# Mutations at an antibody interface with cerebellin 1

The antibody Fv covers a largely β-stranded surface of cerebellin 1 precursor, where a tryptophan and a tyrosine lie among charged side chains and accessible backbone groups. All structures and effects on binding come from a structure prediction model, so they are presumably sensible estimates, but none is measured.

Target sequence: MSPFPLQVLVNIGSNFDSERSTFISPRKGIYSFNFHVVKVYNRQTIQVSLMLNGWPVISAFAGDQDVTREAASNGVLIQMEKGDRAYLKLERGNLMGGWKYSTFSGFLVFPL

Starting design: VH: QITLKESGPTLVKPTQTLTLTCTVSGFSVKRYNIHWIRQPPGKALEWLGVINARGSKKYNAAFMSRLTITKDNSKNQVVLTMNNMDPVDTATYYCARENVISDSLEYWGQGTLVTVSS VL: DIQMTQSPSSLSASVGDRVTITCKASQDINGDLAWYQQKPGKAPKLLIYDANKLATGVPDRFSGSGYGTDFTFTISSLQPEDIATYFCQQTLSTEKTFGQGTKLEIK

Modelled complex:
Amino acid sequence: MSPFPLQVLVNIGSNFDSERSTFISPRKGIYSFNFHVVKVYNRQTIQVSLMLNGWPVISAFAGDQDVTREAASNGVLIQMEKGDRAYLKLERGNLMGGWKYSTFSGFLVFPL
Amino acid sequence: QITLKESGPTLVKPTQTLTLTCTVSGFSVKRYNIHWIRQPPGKALEWLGVINARGSKKYNAAFMSRLTITKDNSKNQVVLTMNNMDPVDTATYYCARENVISDSLEYWGQGTLVTVSS
Amino acid sequence: DIQMTQSPSSLSASVGDRVTITCKASQDINGDLAWYQQKPGKAPKLLIYDANKLATGVPDRFSGSGYGTDFTFTISSLQPEDIATYFCQQTLSTEKTFGQGTKLEIK
């Protein structure tokens, strides 16, 4: 996986591994994830997926013929076991400034 | 210690169905993605498919009409089934565990050679 | 599908030589590339993941570099035990496609 994000703003419980840009679930539960990505201005599409242990769960897509900056986002609730890993993967295209203008957030909604 | 081992017949006749079992130890198939890869003698590695921790599957498009991957969580086993075998399917078959961070194939079984001939 | 093209297909070098193998992806795969060593009669062994990171226990004479479509694998000083076939693999997509392999022999 090629991780990103560039800057960690909030990391309560230290569940985000900043070196690998990966959320590591501290316990079994239902987790909410949201991401917002900004594509580079190059008339190509982007595809970014939220990954759970190497498997794409949900994707977001943006732009192909638009000459303006485009963004894509998606959100999901997923069940995770303790130690499961969630991260973003850029599967197609390029982002503006790498991941500089993109966000990835997650939190535990309901413990199981 | 993490291990994977492929088992099953080493000789299959054309048109028969191949069934191979990957038995793992040191981890649970409930938690990891398991891939099947084959290698014809003297040729390149060929990715066949994957079953993820939750049981979802993806197959190489060239094989998806005759390939099935299943798993048995209680026996810690992953099973490859390939219908309508042909001599060109002669190869060493491997199972491998995906690393959850890098998505690379860090642990491999020793492989089992399957020969398809009359 | 992402096609991986390795070059050269075979290579002969002397002990102590610097060896370079290249791998080209048919589309941008970021840094999602692995390198494997396969000795005769054995399963492949992971050497490099994420283009440039050494797997556990791999000697530091092995290295990788590249980003996007063009990747390089290097052995800084070839040893006799490095006789093997080397494969690259893209790890961006779920379909984990391999390069054709490079057979390395020692003169």

HC and LC mark the antibody's heavy and light chains, and residues without either label belong to the target. Numbering is sequential along each chain.

## The heavy-chain loops around W55 and K82

Variant 1 combines HC R31K, HC S56L and LC N30L. Initially, HC R31 touches E81 and hydrogen-bonds to the K82 backbone, HC S56 rests on W55, and LC N30 bonds to the L90 backbone. Predicted affinity decreases sharply. No reliable pose emerges, so contacts cannot explain the loss.

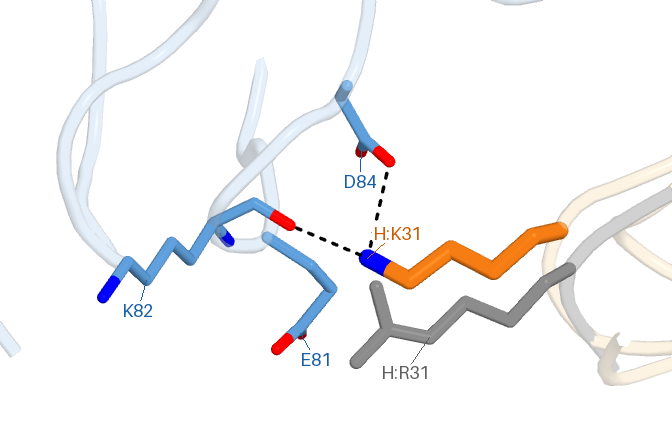
HC R31K, with the old side chain gray, the new one orange, and target residues E81, K82 and D84 blue. These views use one predicted model apiece and draw its polar contacts as dashes; only those that persist from model to model count as bonds in the text.

Variant 2 combines HC V29L, HC S56L and HC E98Q. The valine has no steady contact, the serine meets W55, and the glutamate grazes N53 and G54. The modelled interface improves, and this becomes the working design. HC L56 lies against W55, and HC Q98 hydrogen-bonds to the G54 backbone. Leucine offers the indole more nonpolar surface and glutamine supplies a donor that glutamate lacks, so either may contribute.

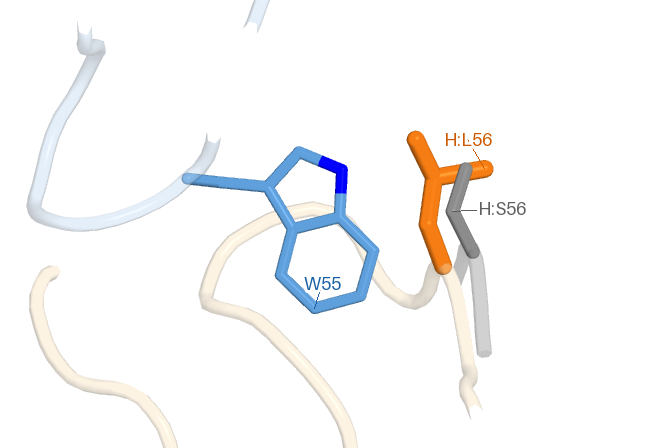
HC S56L beside target W55.

Variant 3 introduces HC R31Q, HC N52L and HC D103V. The arginine bonds to the K82 backbone, the asparagine contacts W55, and the aspartate hydrogen-bonds to Y87 and forms a salt bridge with K89. The calculation strongly disfavors the set and yields no dependable pose. Removing the charge partner of K89 is one possible cause.

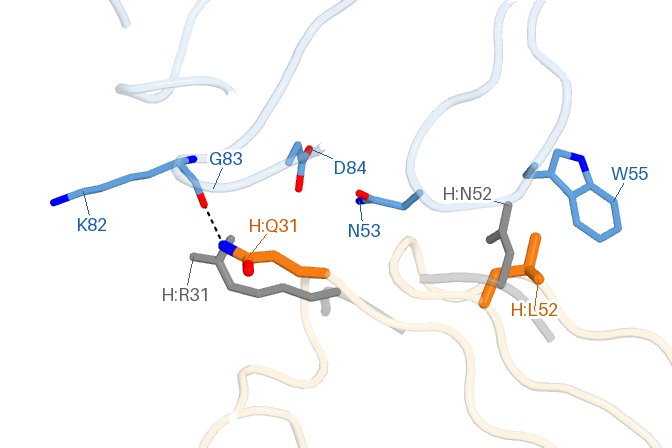
HC R31Q and HC N52L near target N53, W55 and K82.

Variant 4 carries HC N52F, HC K58F and HC V100N. HC N52 sits against W55, which HC K58 only brushes, while HC V100 contacts N53 and bonds through its backbone to Y87. The variant is predicted to bind much more weakly. Its placement is uncertain, but two added rings may crowd W55.

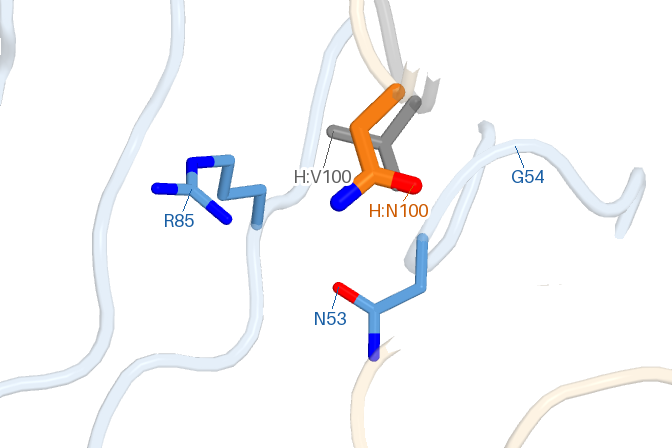
HC V100N, laid onto the earlier design's pose, with target N53, G54 and R85.

Variant 5 pairs HC R31K, at the K82 backbone contact, with HC D103E, at the Y87 and K89 contacts. Predicted affinity is essentially unchanged, and neither mutation is kept. The lysine still bonds to K82, while the glutamate retains the salt bridge and trades Y87 for G54. Conserving both charges probably preserves the main interactions.

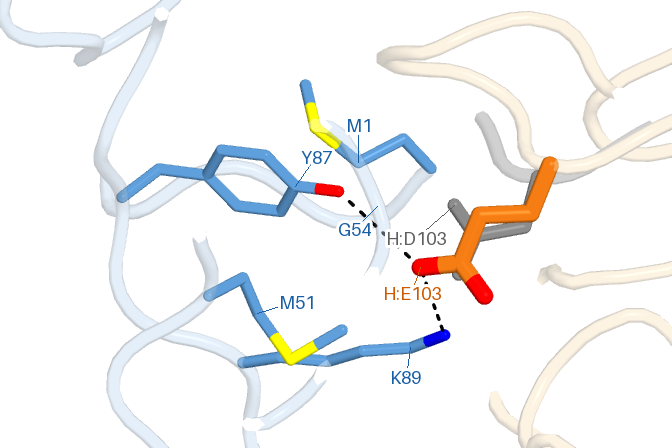
HC D103E with target G54, Y87 and K89.

Variant 6 makes HC N52I and HC R54N. The asparagine touches W55, while the arginine bonds to the Q79 backbone and pairs with D84. The modelled interface deteriorates severely, leaving no trustworthy pose. Asparagine lacks arginine's reach and charge, and branched isoleucine may fit poorly beside W55.

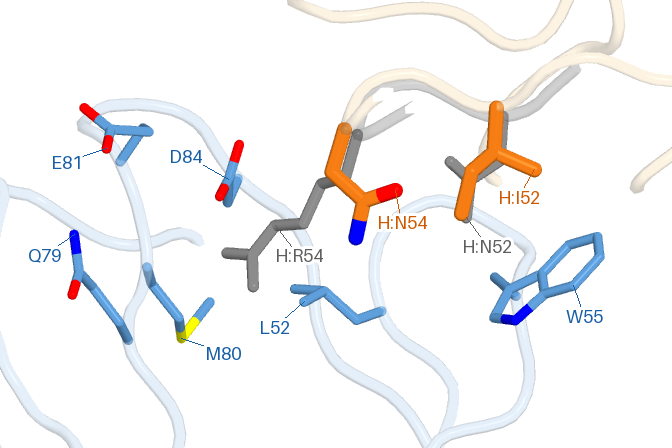
HC R54N and HC N52I near target W55, Q79 and D84.

## The K89 strand and the D84 region

Variant 7 joins HC A53S, at a position without steady contact, to LC D32Y, where aspartate bonds to the M1 backbone. Predicted affinity increases, and both mutations enter the working design. HC S53 hydrogen-bonds to N53, while LC Y32 covers K89 and L90 and bonds to the L90 backbone. Both hydroxyls find partners, so the gain could come from either site.

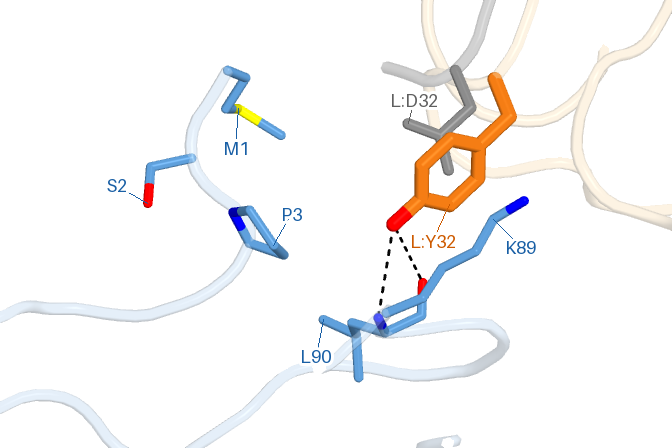
LC D32Y with target M1, K89 and L90.

Variant 8 comprises HC D103E, HC E106D and LC G31D. Of the old residues, only HC D103 steadily engages the target, at K89. The calculation is about neutral, and the working design stands. HC E103 keeps the salt bridge and reaches Y87, and LC D31 bonds to M1. Lost HC backbone bonds to G54 and Y87 may offset these gains.

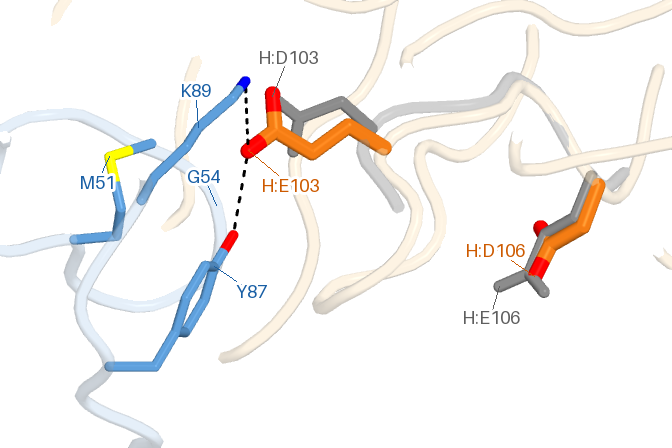
HC D103E and HC E106D with target G54, Y87 and K89.

Variant 9 applies HC R31I and HC N33V to residues that hydrogen-bond to the backbone of K82 and N53, respectively. The pair is expected to hurt greatly. Both replacements merely skim the target, probably because hydrocarbon side chains cannot make those bonds.

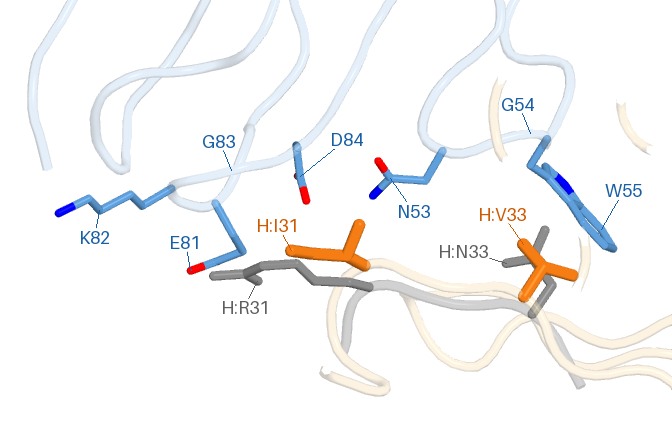
HC R31I and HC N33V near target N53, K82 and D84.

Variant 10 combines HC Y32W, HC R54I and LC K53N. HC R54 holds Q79 and D84, whereas the tyrosine only grazes R85 and the lysine M1. Predicted affinity decreases steeply. Neither new HC residue makes steady contact, and LC N53 stays marginal. Loss of the arginine's polar contacts is a likely cause, shared with variant 6.

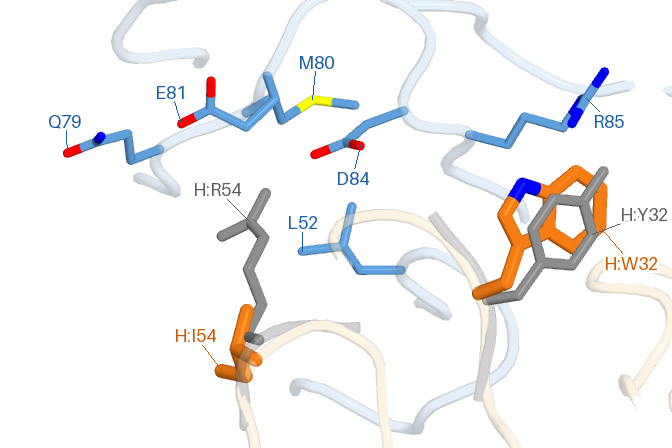
HC R54I and HC Y32W with target Q79, D84 and R85.

Variant 11 brings together HC N52Y at W55, HC R54S at Q79 and D84, and HC D103E at K89. It is heavily disfavored by the calculation and cannot be placed reliably. Since HC D103E is tolerated in earlier variants, suspicion falls on the bulky tyrosine and the missing arginine.

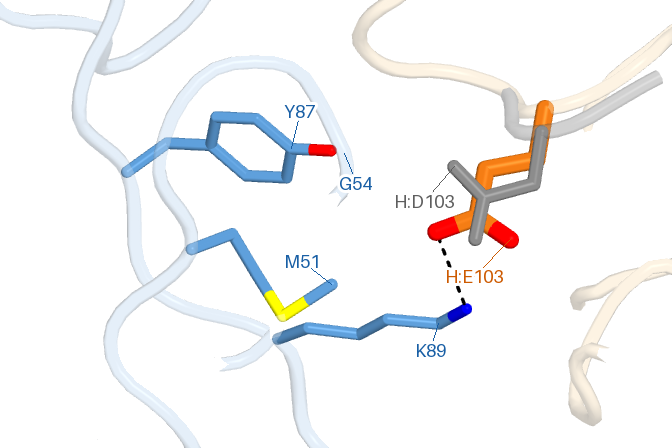
HC D103E near target M51, Y87 and K89.

Variant 12 contains HC L56V, LC N30M and LC Y32W. The leucine contacts W55, both LC residues bond to the L90 backbone, and the tyrosine also covers K89 and L90. The modelled interface deteriorates. HC V56 still meets W55, LC M30 lies along L90 to R92 without the hydrogen bond, and LC W32 keeps its bond but packs against M1 and K89. The HC backbone also loses bonds to G54 and Y87, yet no contact clearly explains the result.

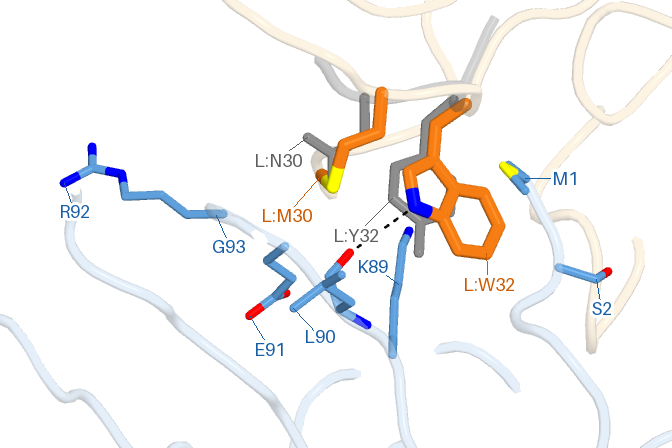
LC Y32W and LC N30M with target M1 and K89 to R92.

Variant 13 introduces HC R54S, HC D103L and LC Q27G. The HC residues form salt bridges with D84 and K89, respectively, and the glutamine has no steady contact. This design is predicted to bind far more weakly. The pose changes, with HC S54 disengaged and HC L103 against N53, R85 and Y87, suggesting that the salt bridges help orient the antibody.

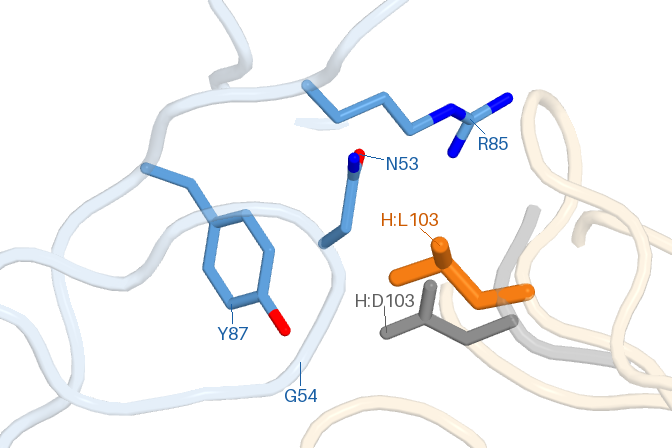
HC D103L, with the old binder laid onto the new pose, near target N53, R85 and Y87.

## The surface from R85 to E91

Variant 14 pairs HC V100Q with LC Y32Q. The valine contacts N53 and R85, with backbone bonds to G54 and Y87, while the tyrosine engages K89 and L90. Predicted affinity decreases. HC Q100 bonds to R85 but loses both backbone bonds, and LC Q32 touches only K89. The flexible glutamines probably fit these surfaces less closely.

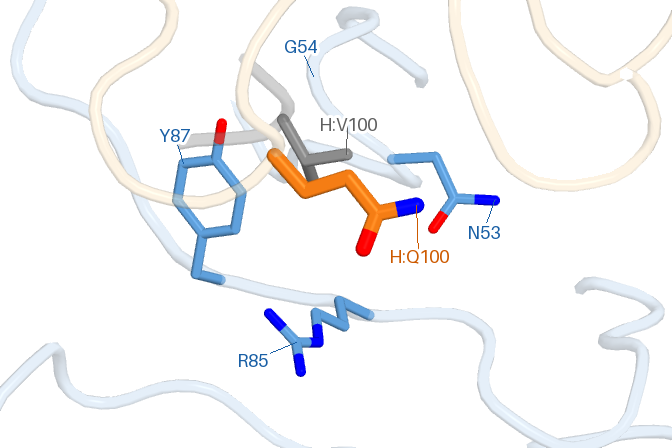
HC V100Q with target N53, G54, R85 and Y87.

Variant 15 makes HC N52S, HC I101L and LC N30L. HC N52 touches W55, HC I101 contacts T22 and Y87, and LC N30 bonds to the L90 backbone. The calculation favors the combination, which becomes the working design. HC S52 stays on W55, HC L101 meets R20 and Y87, LC L30 lies against L90 and E91, and HC Y32 gains a bond to R85. Small serine may suit the space beside W55, while the leucines provide nonpolar packing. Each mutation of variant 1 has now been tolerated elsewhere, so that loss seems to depend on context.

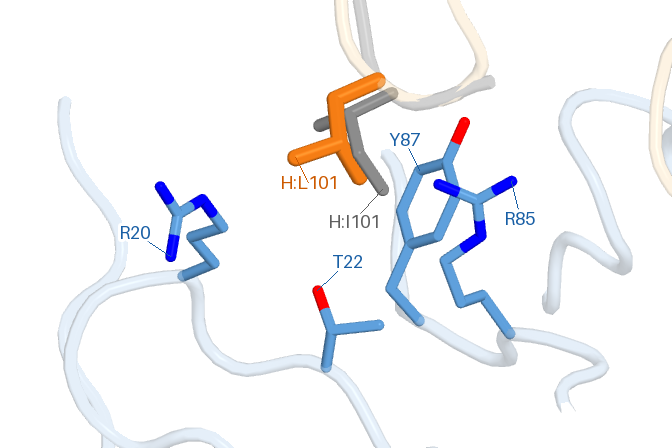
HC I101L with target R20, T22 and Y87.

Variant 16 carries HC Y32W and LC L92Y. The tyrosine hydrogen-bonds to R85, and the leucine touches E91 while its backbone bonds to K89. Together they are expected to hurt. LC Y92 keeps those contacts and adds a bond to the E91 backbone, but HC W32 disengages and HC N33 loses a bond to G54. The HC losses may outweigh the addition.

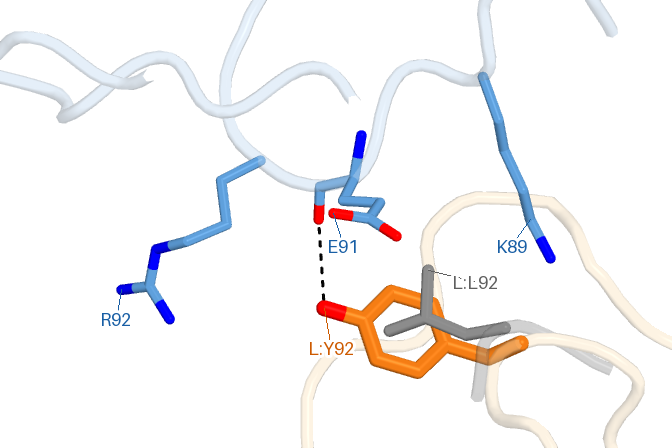
LC L92Y with target K89, E91 and R92.

Variant 17 combines HC N33S and LC Y32F. The asparagine bonds to the N53 and G54 backbone, and the tyrosine contacts M1, K89 and L90, bonding to the L90 backbone. The modelled interface deteriorates sharply. HC S33 only brushes N53 and W55, LC F32 retains just K89, and HC Y32 loses R85. Serine is probably too short for the backbone bonds and phenylalanine lacks the hydroxyl, though their effects cannot be separated.

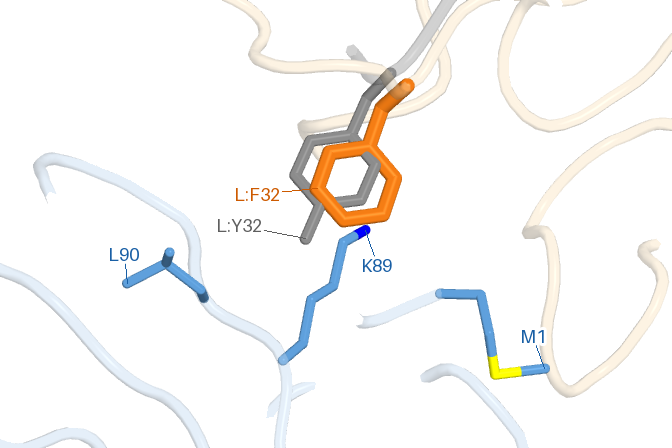
LC Y32F with target M1, K89 and L90.

## The whole interface

Variant 15 is the best design overall, with a confidently modelled interface, and is predicted to bind much more tightly than the start. It carries HC V29L, HC N52S, HC A53S, HC S56L, HC E98Q, HC I101L, LC N30L and LC D32Y.

Final design: VH: QITLKESGPTLVKPTQTLTLTCTVSGFSLKRYNIHWIRQPPGKALEWLGVISSRGLKKYNAAFMSRLTITKDNSKNQVVLTMNNMDPVDTATYYCARQNVLSDSLEYWGQGTLVTVSS VL: DIQMTQSPSSLSASVGDRVTITCKASQDILGYLAWYQQKPGKAPKLLIYDANKLATGVPDRFSGSGYGTDFTFTISSLQPEDIATYFCQQTLSTEKTFGQGTKLEIK

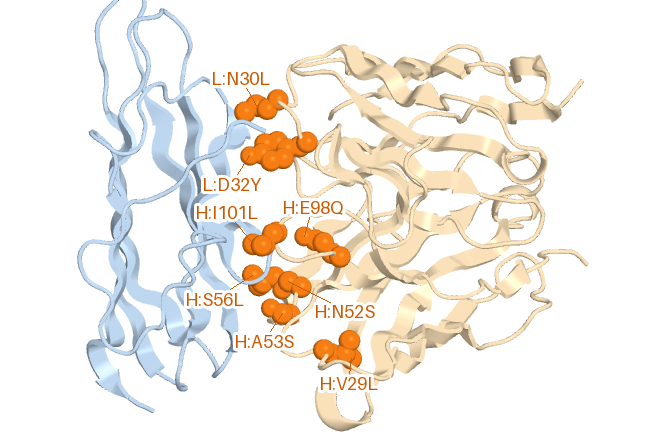
The final complex, with the target pale blue, the binder pale orange and the side chains that differ from the start as orange spheres.

The predictions favor a binder that pairs with this target's charges and hydrogen-bonds to its backbone, although grouped mutations make each assignment an inference. They point to arginine at HC 54 for Q79 and D84, either acidic residue at HC 103 for K89, and a long basic residue at HC 31 for the K82 backbone. HC N33, HC S53 and HC Q98 supply polar partners for N53 and G54, while tyrosines at HC 32 and LC 32 serve R85 and L90.

Around these contacts, the favored packing uses modest side chains: serine at HC 52 and leucine at HC 56 against W55, valine at HC 100, and leucines at HC 101 and LC 30. The predictions disfavor designs that put bulky hydrophobic residues at HC 52, replace either tyrosine at position 32, remove the HC N33 amide or give up either salt bridge.